# Exploring a nanobody interface with a glutaredoxin family protein

The target was a glutaredoxin family protein from Actinomycetota: MTDVRITLLGKPGCHLCDDARAVVERVAADLDVPWDERDVTASEDDLREYGDQIPVTFLNGVRHDFWRVDEARLRAAIGRLRG

The starting binder was a nanobody (VHH) of 126 residues: QVQLVESGGGLVQAGGSLRLSCAASGRTSHIELMGWYRQAPGKQRELVAAITRTGRTNYGDFVKGRFTISRGNAKNTVYLQMNSLSVEDTAVYYCAATSEYILLSYPLTESMFQYWGQGTQVTVSS

In silico complex, binder last:
């Protein structure tokens, strides 16, 4: 599969998640990349594995970044996957 | 650099069992996910099982509870216990590993895995 999808793993009321969402929304819109957001607390396994790292940004299921996301690095990573 | 060595393959009668082992060596401290793929002649490689460093597992749909992946005490070795084997399980089984953190609710693809073993043949006779 050559398509890229962004998944943002976070939770409600999370200030860093709001910042990450703004970056993801902007990059996804500019690059025409689908994205979704998931609540880490909806899965005991995800909470155990990623709860201390939220917000976590995944590209096609592979962790790209955590706590924060840099727009330039996200754009570059998406470009490499689409290549 | 990580090297993966499979063992335990061979010939087995339908209904039988085999246990595959995969030993990782080299710079293994950063491995986060290990697993098994298989490839039958004329088919694409497909996921059999994967296990995270913390023990979370994921299985291919065809496994249907017949196979179990586990880690050894040192966590540099993974095992695949294969029960109730049928001729359709005949394939080369490959150990694979990655240092990437994977959201296991996504389909696991070959491209996620950085390291691959040479494979071990499993042949199930009727």
């Amino acid at each position: 599969m050559t398509d890229v999808r962004i998944t943002l793993l976070g939770k409600p009321g999370c200030h860093l998640c709001d910042d990450a969402r703004a970056v993801v929304e902007r990059v996804a819109a500019d690059l025409d990349v689908p994205w979704d957001e998931r609540d880490v607390t909806a899965s005991e396994d995800d909470l155990r594995e990623y709860g201390d790292q939220i917000p976590v940004t995944f590209l096609n299921g592979v962790r790209h970044d955590f706590w924060r996301v840099d727009e330039a690095r996200l754009r570059a990573a998406i470009g490499r996957l689409r290549g | 650099q990580v090297q993966l060595v499979e063992s335990g393959g061979g010939l087995v009668q339908a209904g039988g069992s085999l246990r595959l082992s995969c030993a990782a060596s080299g710079r293994t401290s950063h491995i986060e996910l290990m697993g098994w793929y298989r490839q039958a002649p004329g088919k694409q490689r497909e996921l059999v099982a994967a296990i995270t460093r913390t023990g979370r597992t994921n299985y291919g749909d065809f496994v249907k509870g017949r196979f179990t992946i586990s880690r050894g005490n040192a966590k540099n070795t993974v095992y695949l216990q294969m029960n109730s084997l049928s001729v359709e399980d005949t394939a080369v089984y490959y150990c694979a590993a990655t240092s990437e953190y994977i959201l296991l609710s996504y389909p696991l693809t070959e491209s996620m895995f950085q390291y691959w073993g040479q494979g071990t043949q499993v042949t199930v006779s009727s």

Let's begin with the site. The target's helices supplied an acidic patch, Asp45, Asp46 and Glu49, next to Tyr50. Its strands offered Thr7, Leu9, Phe58 and Val62, along with the basic Arg38 and Arg63, and its loops added Ser43, Asn60 and Gly61.

The nanobody met the acidic patch with Arg56 of CDR2, while its CDR3 ran alongside target residues 60 to 63. Numbering is sequential along each chain and follows no antibody scheme. Every structure and effect that follows was predicted by computation, and none was measured. Each trial was compared with the best design up to that point, which I'll call the parent sequence.

## 1. Position 56

We began with tyrosine in place of Arg56, which had rested against target Asp45 and formed salt bridges with Asp45, Asp46 and Glu49. The predicted effect was neutral, and the parent sequence stood. Tyrosine kept only the packing on Asp45, but binder Leu103 and Leu104 picked up contacts, which may have offset the lost salt bridges.

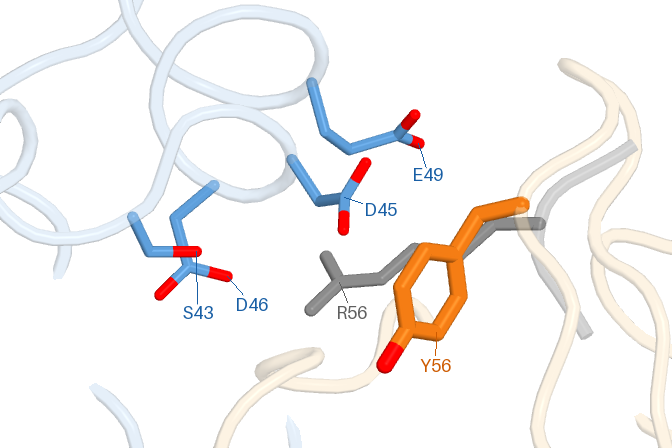
Tyrosine (orange) in place of Arg56 (gray), with target Ser43, Asp45, Asp46 and Glu49 in blue. These views use one predicted model apiece and draw its polar contacts as dashes; the text goes by what most predictions agree on, which may be fewer bonds.

## 2. Position 101

Next came aspartate in place of Tyr101, a CDR3 residue that lay against target Arg63 and shared a backbone hydrogen bond with it. The prediction hardly moved, so tyrosine stayed. Aspartate added a salt bridge to Arg63 and both packed against and hydrogen-bonded to target Tyr50. It also sat near target Glu49, where repulsion may have cancelled those gains.

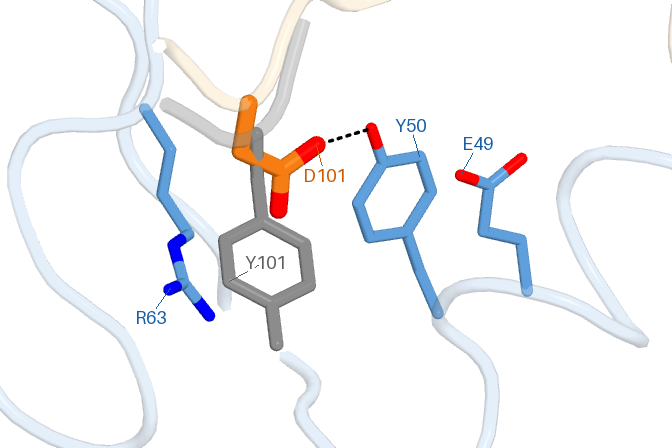
Aspartate in place of Tyr101, with target Glu49, Tyr50 and Arg63.

## 3. Position 102

This trial put tyrosine in place of Ile102, which touched target Val62 and hydrogen-bonded through its backbone to Tyr50. The predicted effect was strongly negative. The nanobody could no longer be placed reliably, so I have no contacts to offer, though the ring may simply have been too large.

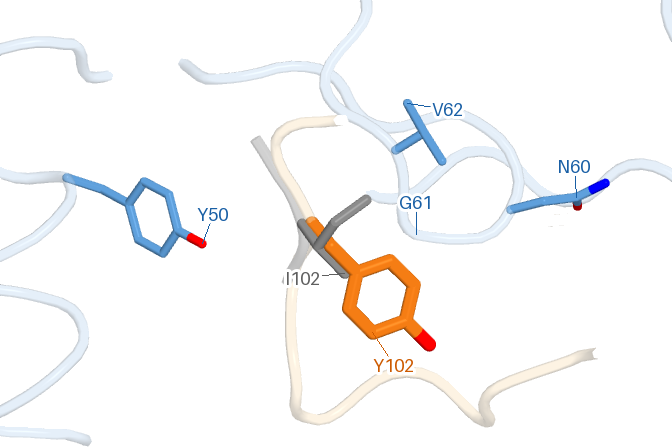
Tyrosine in place of Ile102, with target Tyr50, Asn60, Gly61 and Val62.

## 4. Positions 56 and 100

Two substitutions came together: asparagine in place of Arg56, the partner of the acidic patch, and arginine in place of Glu100, which leaned on target Val62. Their predicted effect was positive, and both entered the parent sequence.

Asn56 still touched target Asp45 and now hydrogen-bonded to Arg48 and Glu49. Arg100 stayed on Val62, and binder Leu103 reached target Thr7. Trading an acid for a base might suit a site with so many carboxylates, but neither substitution was tried alone, so the credit belonged to the pair.

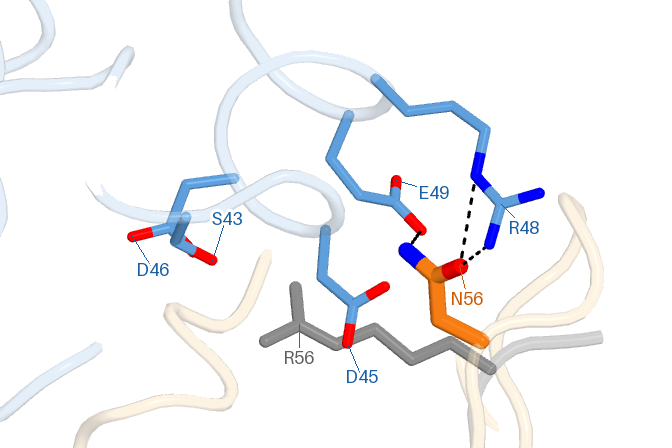
Asparagine in place of Arg56, with target Asp45, Asp46, Arg48 and Glu49.

## 5. Positions 105 and 106

Further along CDR3 came arginine in place of Ser105 and histidine in place of Tyr106. The serine had hydrogen-bonded to target Arg38, and the tyrosine had covered target Asn60 and Gly61. Together they had a large negative predicted effect, and no dependable arrangement of the complex emerged. One arginine facing another could have been repulsive, but losing the tyrosine could also have mattered.

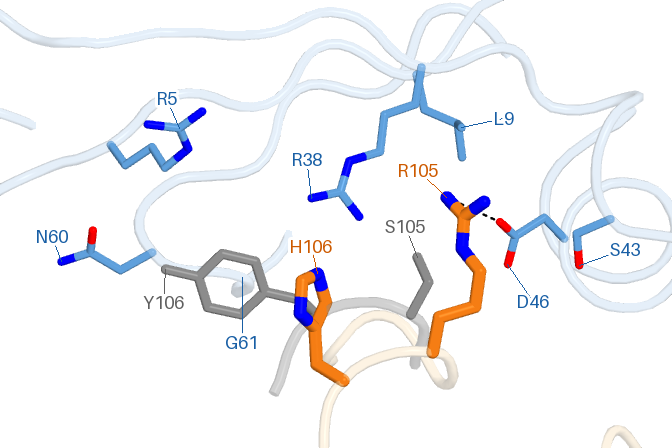
Arginine in place of Ser105 and histidine in place of Tyr106, with target Arg38, Asp46, Asn60 and Gly61.

## 6. Positions 101 and 106

Now consider tryptophan in place of Tyr101, which by then touched target Tyr50 as well as Arg63, with alanine in place of Tyr106, the ring over Asn60 and Gly61. Here the predicted effect was negative. Tryptophan reproduced the old contacts, whereas alanine left the target's loop and only grazed Arg38. That suggested position 106 as the cause, without isolating it.

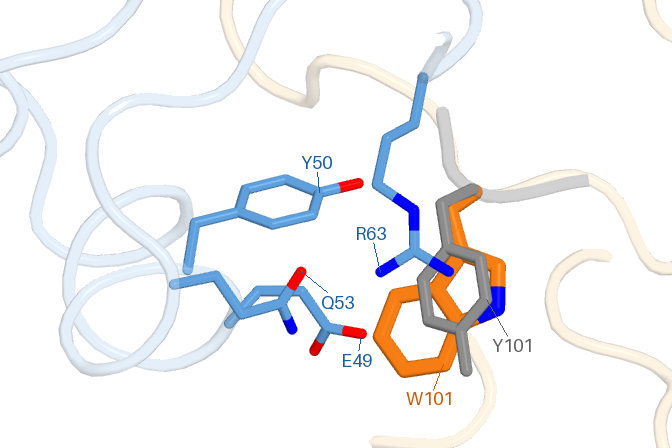
Tryptophan in place of Tyr101, with target Glu49, Tyr50, Gln53 and Arg63.

## 7. Positions 100 and 101

Isoleucine in place of Arg100, the neighbour of target Val62, was paired with aspartate in place of Tyr101, the neighbour of Tyr50 and Arg63. The predicted effect proved sharply negative, with no trustworthy placement of the binder. Aspartate had been tolerated in the starting design, so the trouble may have come from losing the arginine, or from the combination.

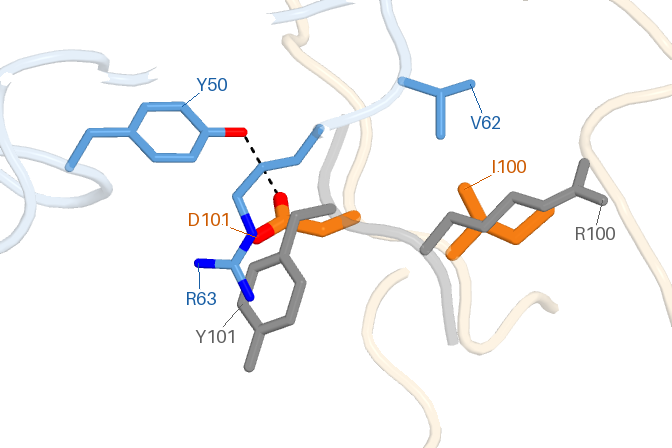
Isoleucine in place of Arg100 and aspartate in place of Tyr101, with target Tyr50, Val62 and Arg63.

## 8. Positions 103 and 106

This trial combined methionine in place of Leu103 with serine in place of Tyr106. The leucine had sat against target Thr7, Phe58 and Gly61, and the tyrosine against Asn60 and Gly61. A strongly negative predicted effect followed. Methionine kept the leucine's contacts, but serine lost the loop, and binder Ser105 gave up its hydrogen bond to target Arg38. The missing ring was a plausible cause, although the more flexible methionine may have contributed.

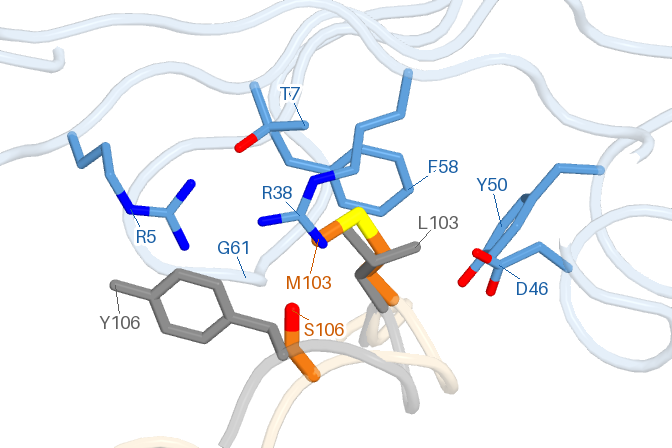
Methionine in place of Leu103 and serine in place of Tyr106, with target Thr7, Arg38, Phe58 and Gly61.

## 9. Position 101

What about glutamate in place of Tyr101, the ring lying on target Tyr50 and Arg63? Its predicted effect was negative. Glutamate held the backbone hydrogen bond and gained a salt bridge to Arg63, yet it lost Tyr50. The aspartate of trial 2 had engaged both residues, which may explain why the two acids fared differently, though their parent sequences differed too.

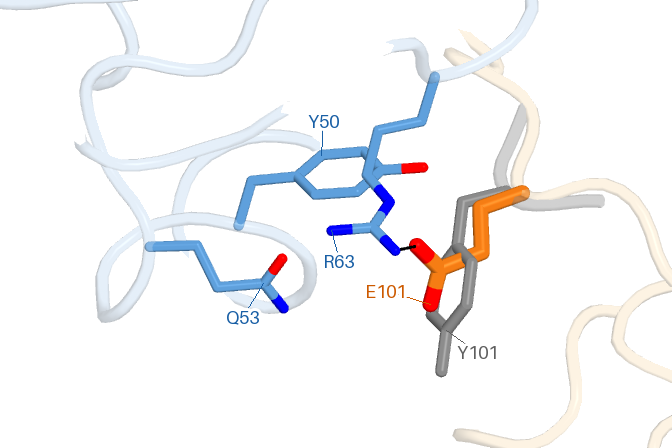
Glutamate in place of Tyr101, with target Tyr50, Gln53 and Arg63.

## 10. Position 56

Back in CDR2, we had tryptophan in place of Asn56, which touched target Asp45 and hydrogen-bonded to Arg48 and Glu49. The predicted effect was strongly positive, and the parent sequence now carried Trp56 with Arg100.

Tryptophan gave up both of those hydrogen bonds, and instead packed against Asp45 and hydrogen-bonded to it. An indole offers a broad face together with an NH donor, a combination that probably fitted here better than tyrosine's smaller ring had. The gain came even though Glu32, in the binder's CDR1, now lay near the like charge of target Glu49.

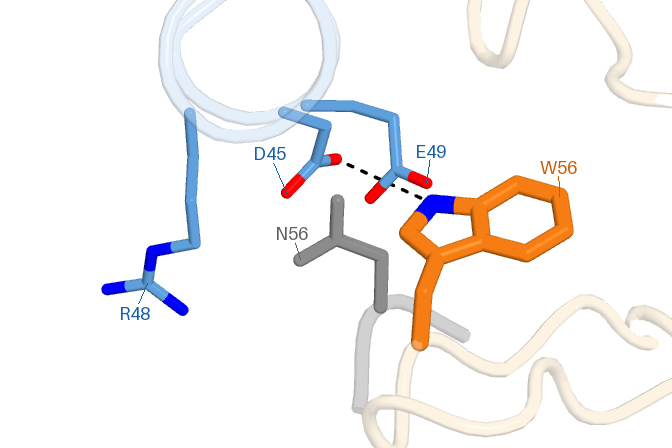
Tryptophan in place of Asn56, with target Asp45, Arg48 and Glu49.

## 11. Positions 100 and 106

Then came valine in place of Arg100, on target Val62, and asparagine in place of Tyr106, on Asn60 and Gly61. For this pair the predicted effect was heavily negative. Valine still touched Val62, while asparagine exchanged the loop packing for a hydrogen bond to target Arg38. The lost charge, the lost ring or both could have been responsible.

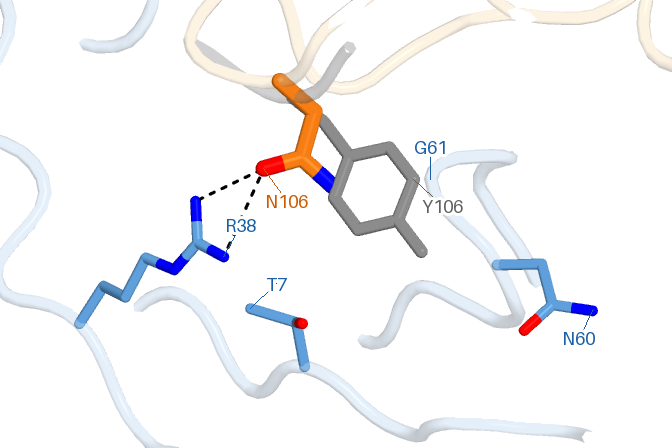
Asparagine in place of Tyr106, with target Thr7, Arg38, Asn60 and Gly61.

## 12. Positions 54 and 102

Asparagine in place of Thr54, a CDR2 residue that only brushed target Glu49, accompanied leucine in place of Ile102, whose backbone bonded to target Tyr50. The predicted effect came out negative. Asn54 gained a hydrogen bond to Glu49, and Leu102 kept the backbone bond while adding contact with target Val62. The contacts did not explain this loss.

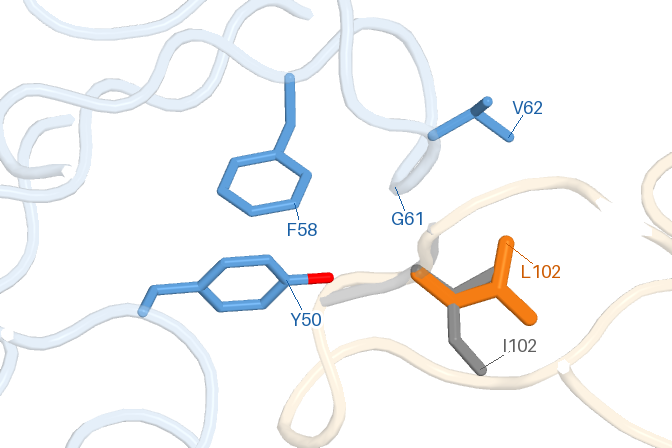
Leucine in place of Ile102, with target Tyr50, Phe58, Gly61 and Val62.

## 13. Position 100

Here the substitution was lysine in place of Arg100, which rested on target Val62. It made essentially no predicted difference, and arginine was retained. Lysine touched the same valine, suggesting that either long, positively charged side chain could serve.

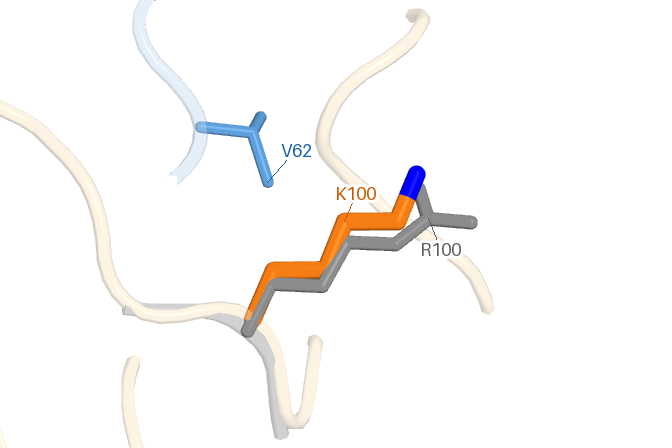
Lysine in place of Arg100, with target Val62.

## 14. Position 106

Now take glycine in place of Tyr106, the residue covering target Asn60 and Gly61. This had a negative predicted effect. Glycine made only a glancing contact with target Arg38, and binder Ser105 lost its hydrogen bond to that arginine. With position 106 changed alone, we could infer that the tyrosine mattered, probably by covering the target's loop and perhaps by steadying its own neighbour.

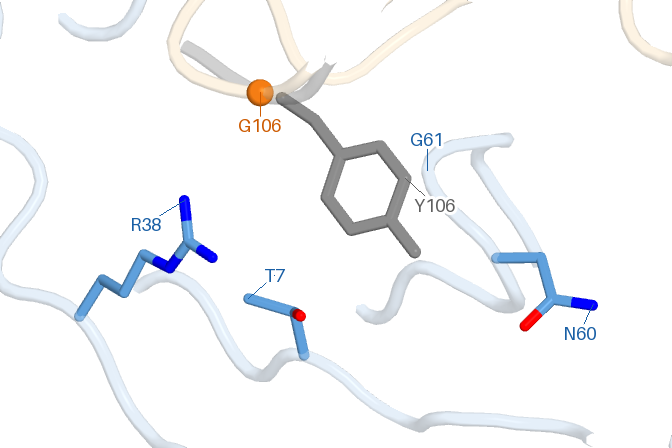
Glycine in place of Tyr106, with target Thr7, Arg38, Asn60 and Gly61.

## 15. Position 103

The next substitution was isoleucine in place of Leu103, which in this parent sequence nestled among target Thr7, Leu9, Phe58 and Gly61. The predicted effect was negative. Isoleucine kept Phe58 and the backbone hydrogen bond with Gly61 but lost Thr7 and Leu9, and binder Ser105 and Tyr106 each shed a contact. Branching closer to the backbone apparently gave a poorer fit at the same size.

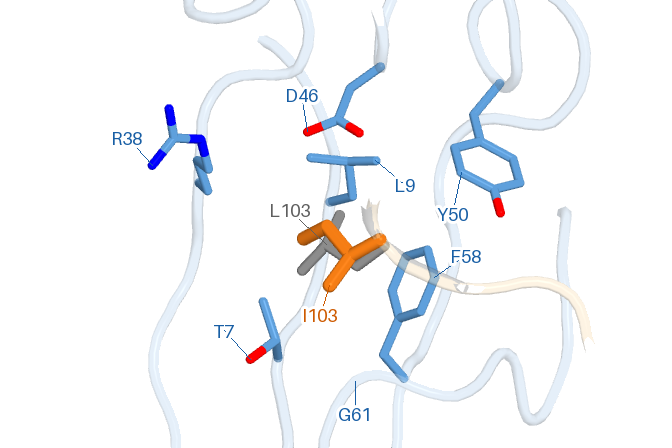
Isoleucine in place of Leu103, with target Thr7, Leu9, Phe58 and Gly61.

## 16. Position 103

Facing those same four target residues, we then had valine in place of Leu103. This time the predicted effect was strongly negative, and the binder's position became uncertain. Valine branches like isoleucine and is a carbon smaller, so it presumably filled this largely hydrophobic patch even less well.

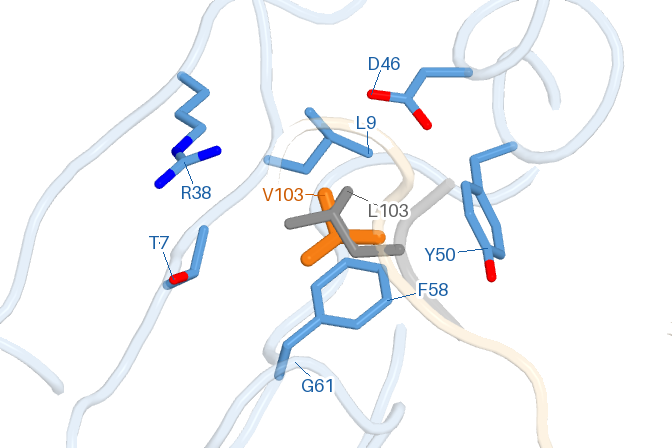
Valine in place of Leu103, with target Thr7, Leu9, Phe58 and Gly61.

## 17. Position 112

Toward the end of CDR3 came asparagine in place of Met112, which lay across target Gly61 and Val62. The result was a large negative predicted effect. Asparagine found a hydrogen bond to the backbone of target Asn60 but lost both packing contacts. A short polar group seemed a poor exchange for methionine's nonpolar reach.

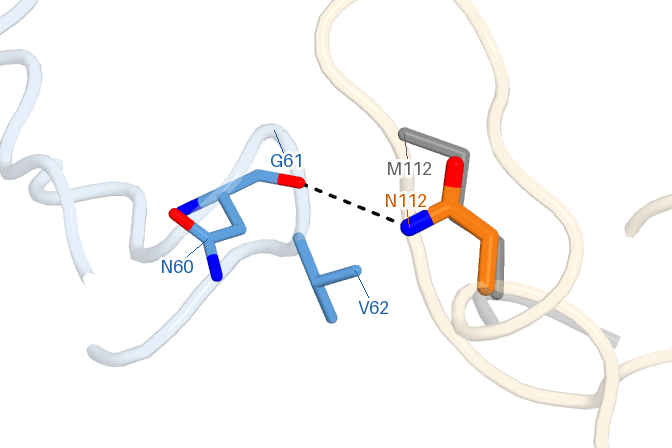
Asparagine in place of Met112, with target Asn60, Gly61 and Val62.

## 18. Position 101

This trial put valine in place of Tyr101, the partner of target Tyr50 and Arg63. Its predicted effect was steeply negative. Valine preserved the contacts with Arg63 but missed Tyr50, as glutamate had. It also lacked glutamate's salt bridge, which may account for the larger penalty.

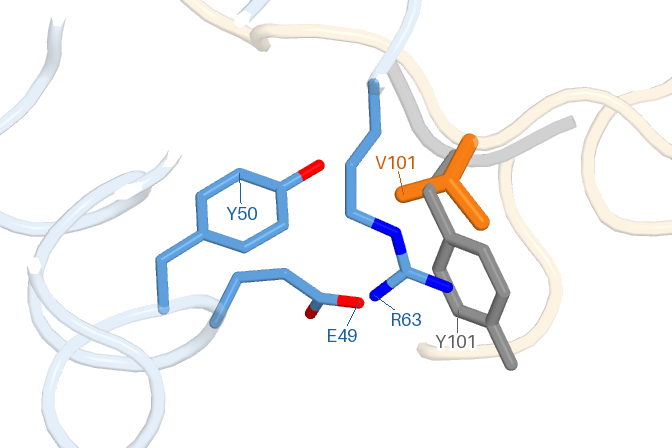
Valine in place of Tyr101, with target Glu49, Tyr50 and Arg63.

## 19. Position 102

Consider alanine in place of Ile102, whose backbone hydrogen-bonded to target Tyr50. The predicted effect was strongly negative, leaving no credible binding geometry. Alanine could in principle make the same backbone bond, so the isoleucine side chain may have been holding CDR3 in shape.

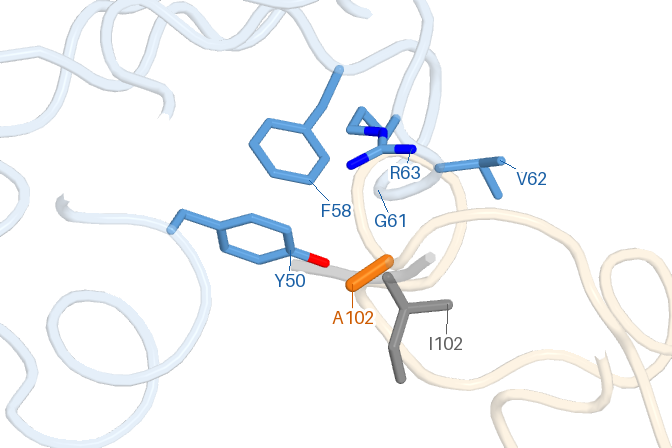
Alanine in place of Ile102, laid onto the parent's pose, with target Tyr50, Phe58, Val62 and Arg63.

## What this target asked of a binder

The best design overall was the one from trial 10: QVQLVESGGGLVQAGGSLRLSCAASGRTSHIELMGWYRQAPGKQRELVAAITRTGWTNYGDFVKGRFTISRGNAKNTVYLQMNSLSVEDTAVYYCAATSRYILLSYPLTESMFQYWGQGTQVTVSS

It carried tryptophan in place of Arg56 and arginine in place of Glu100. Relative to the start, the predicted effect was strongly positive, and the interface was modelled with confidence.

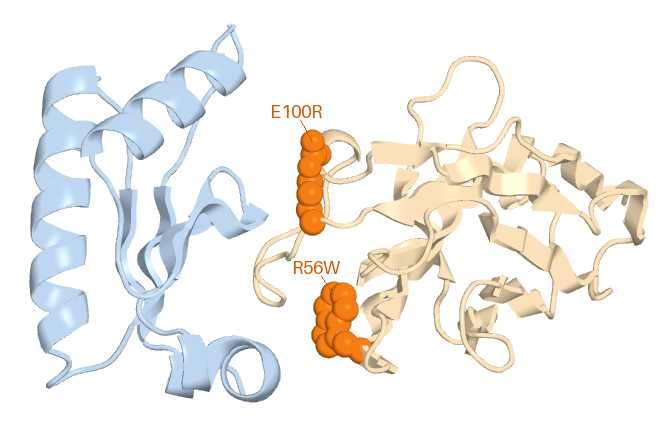
The whole final complex, with the target pale blue, the binder pale orange and the side chains that differ from the start as orange spheres.

So what should you take away? The predictions favored a CDR3 that paired its backbone with target Gly61 and Arg63 and surrounded those bonds with well-fitted side chains. That meant leucine at 103 to reach target Thr7, Leu9 and Phe58, isoleucine at 102, and Tyr106 and Met112 over the target's stretch from Asn60 to Val62. Position 101 did best when it engaged both target Tyr50 and Arg63, and position 100 accepted arginine or lysine. Binder Ser105 hydrogen-bonded to target Arg38 and Asp46, though it was never changed alone. At the acidic patch, the predictions preferred tryptophan at 56, lying against target Asp45 and hydrogen-bonding to it.

They argued against resizing position 102, putting isoleucine or valine at 103, stripping the ring from 106, or making 112 short and polar. Above all, they favored keeping close packing, because a salt bridge or hydrogen bond gained at its expense did not make up the loss.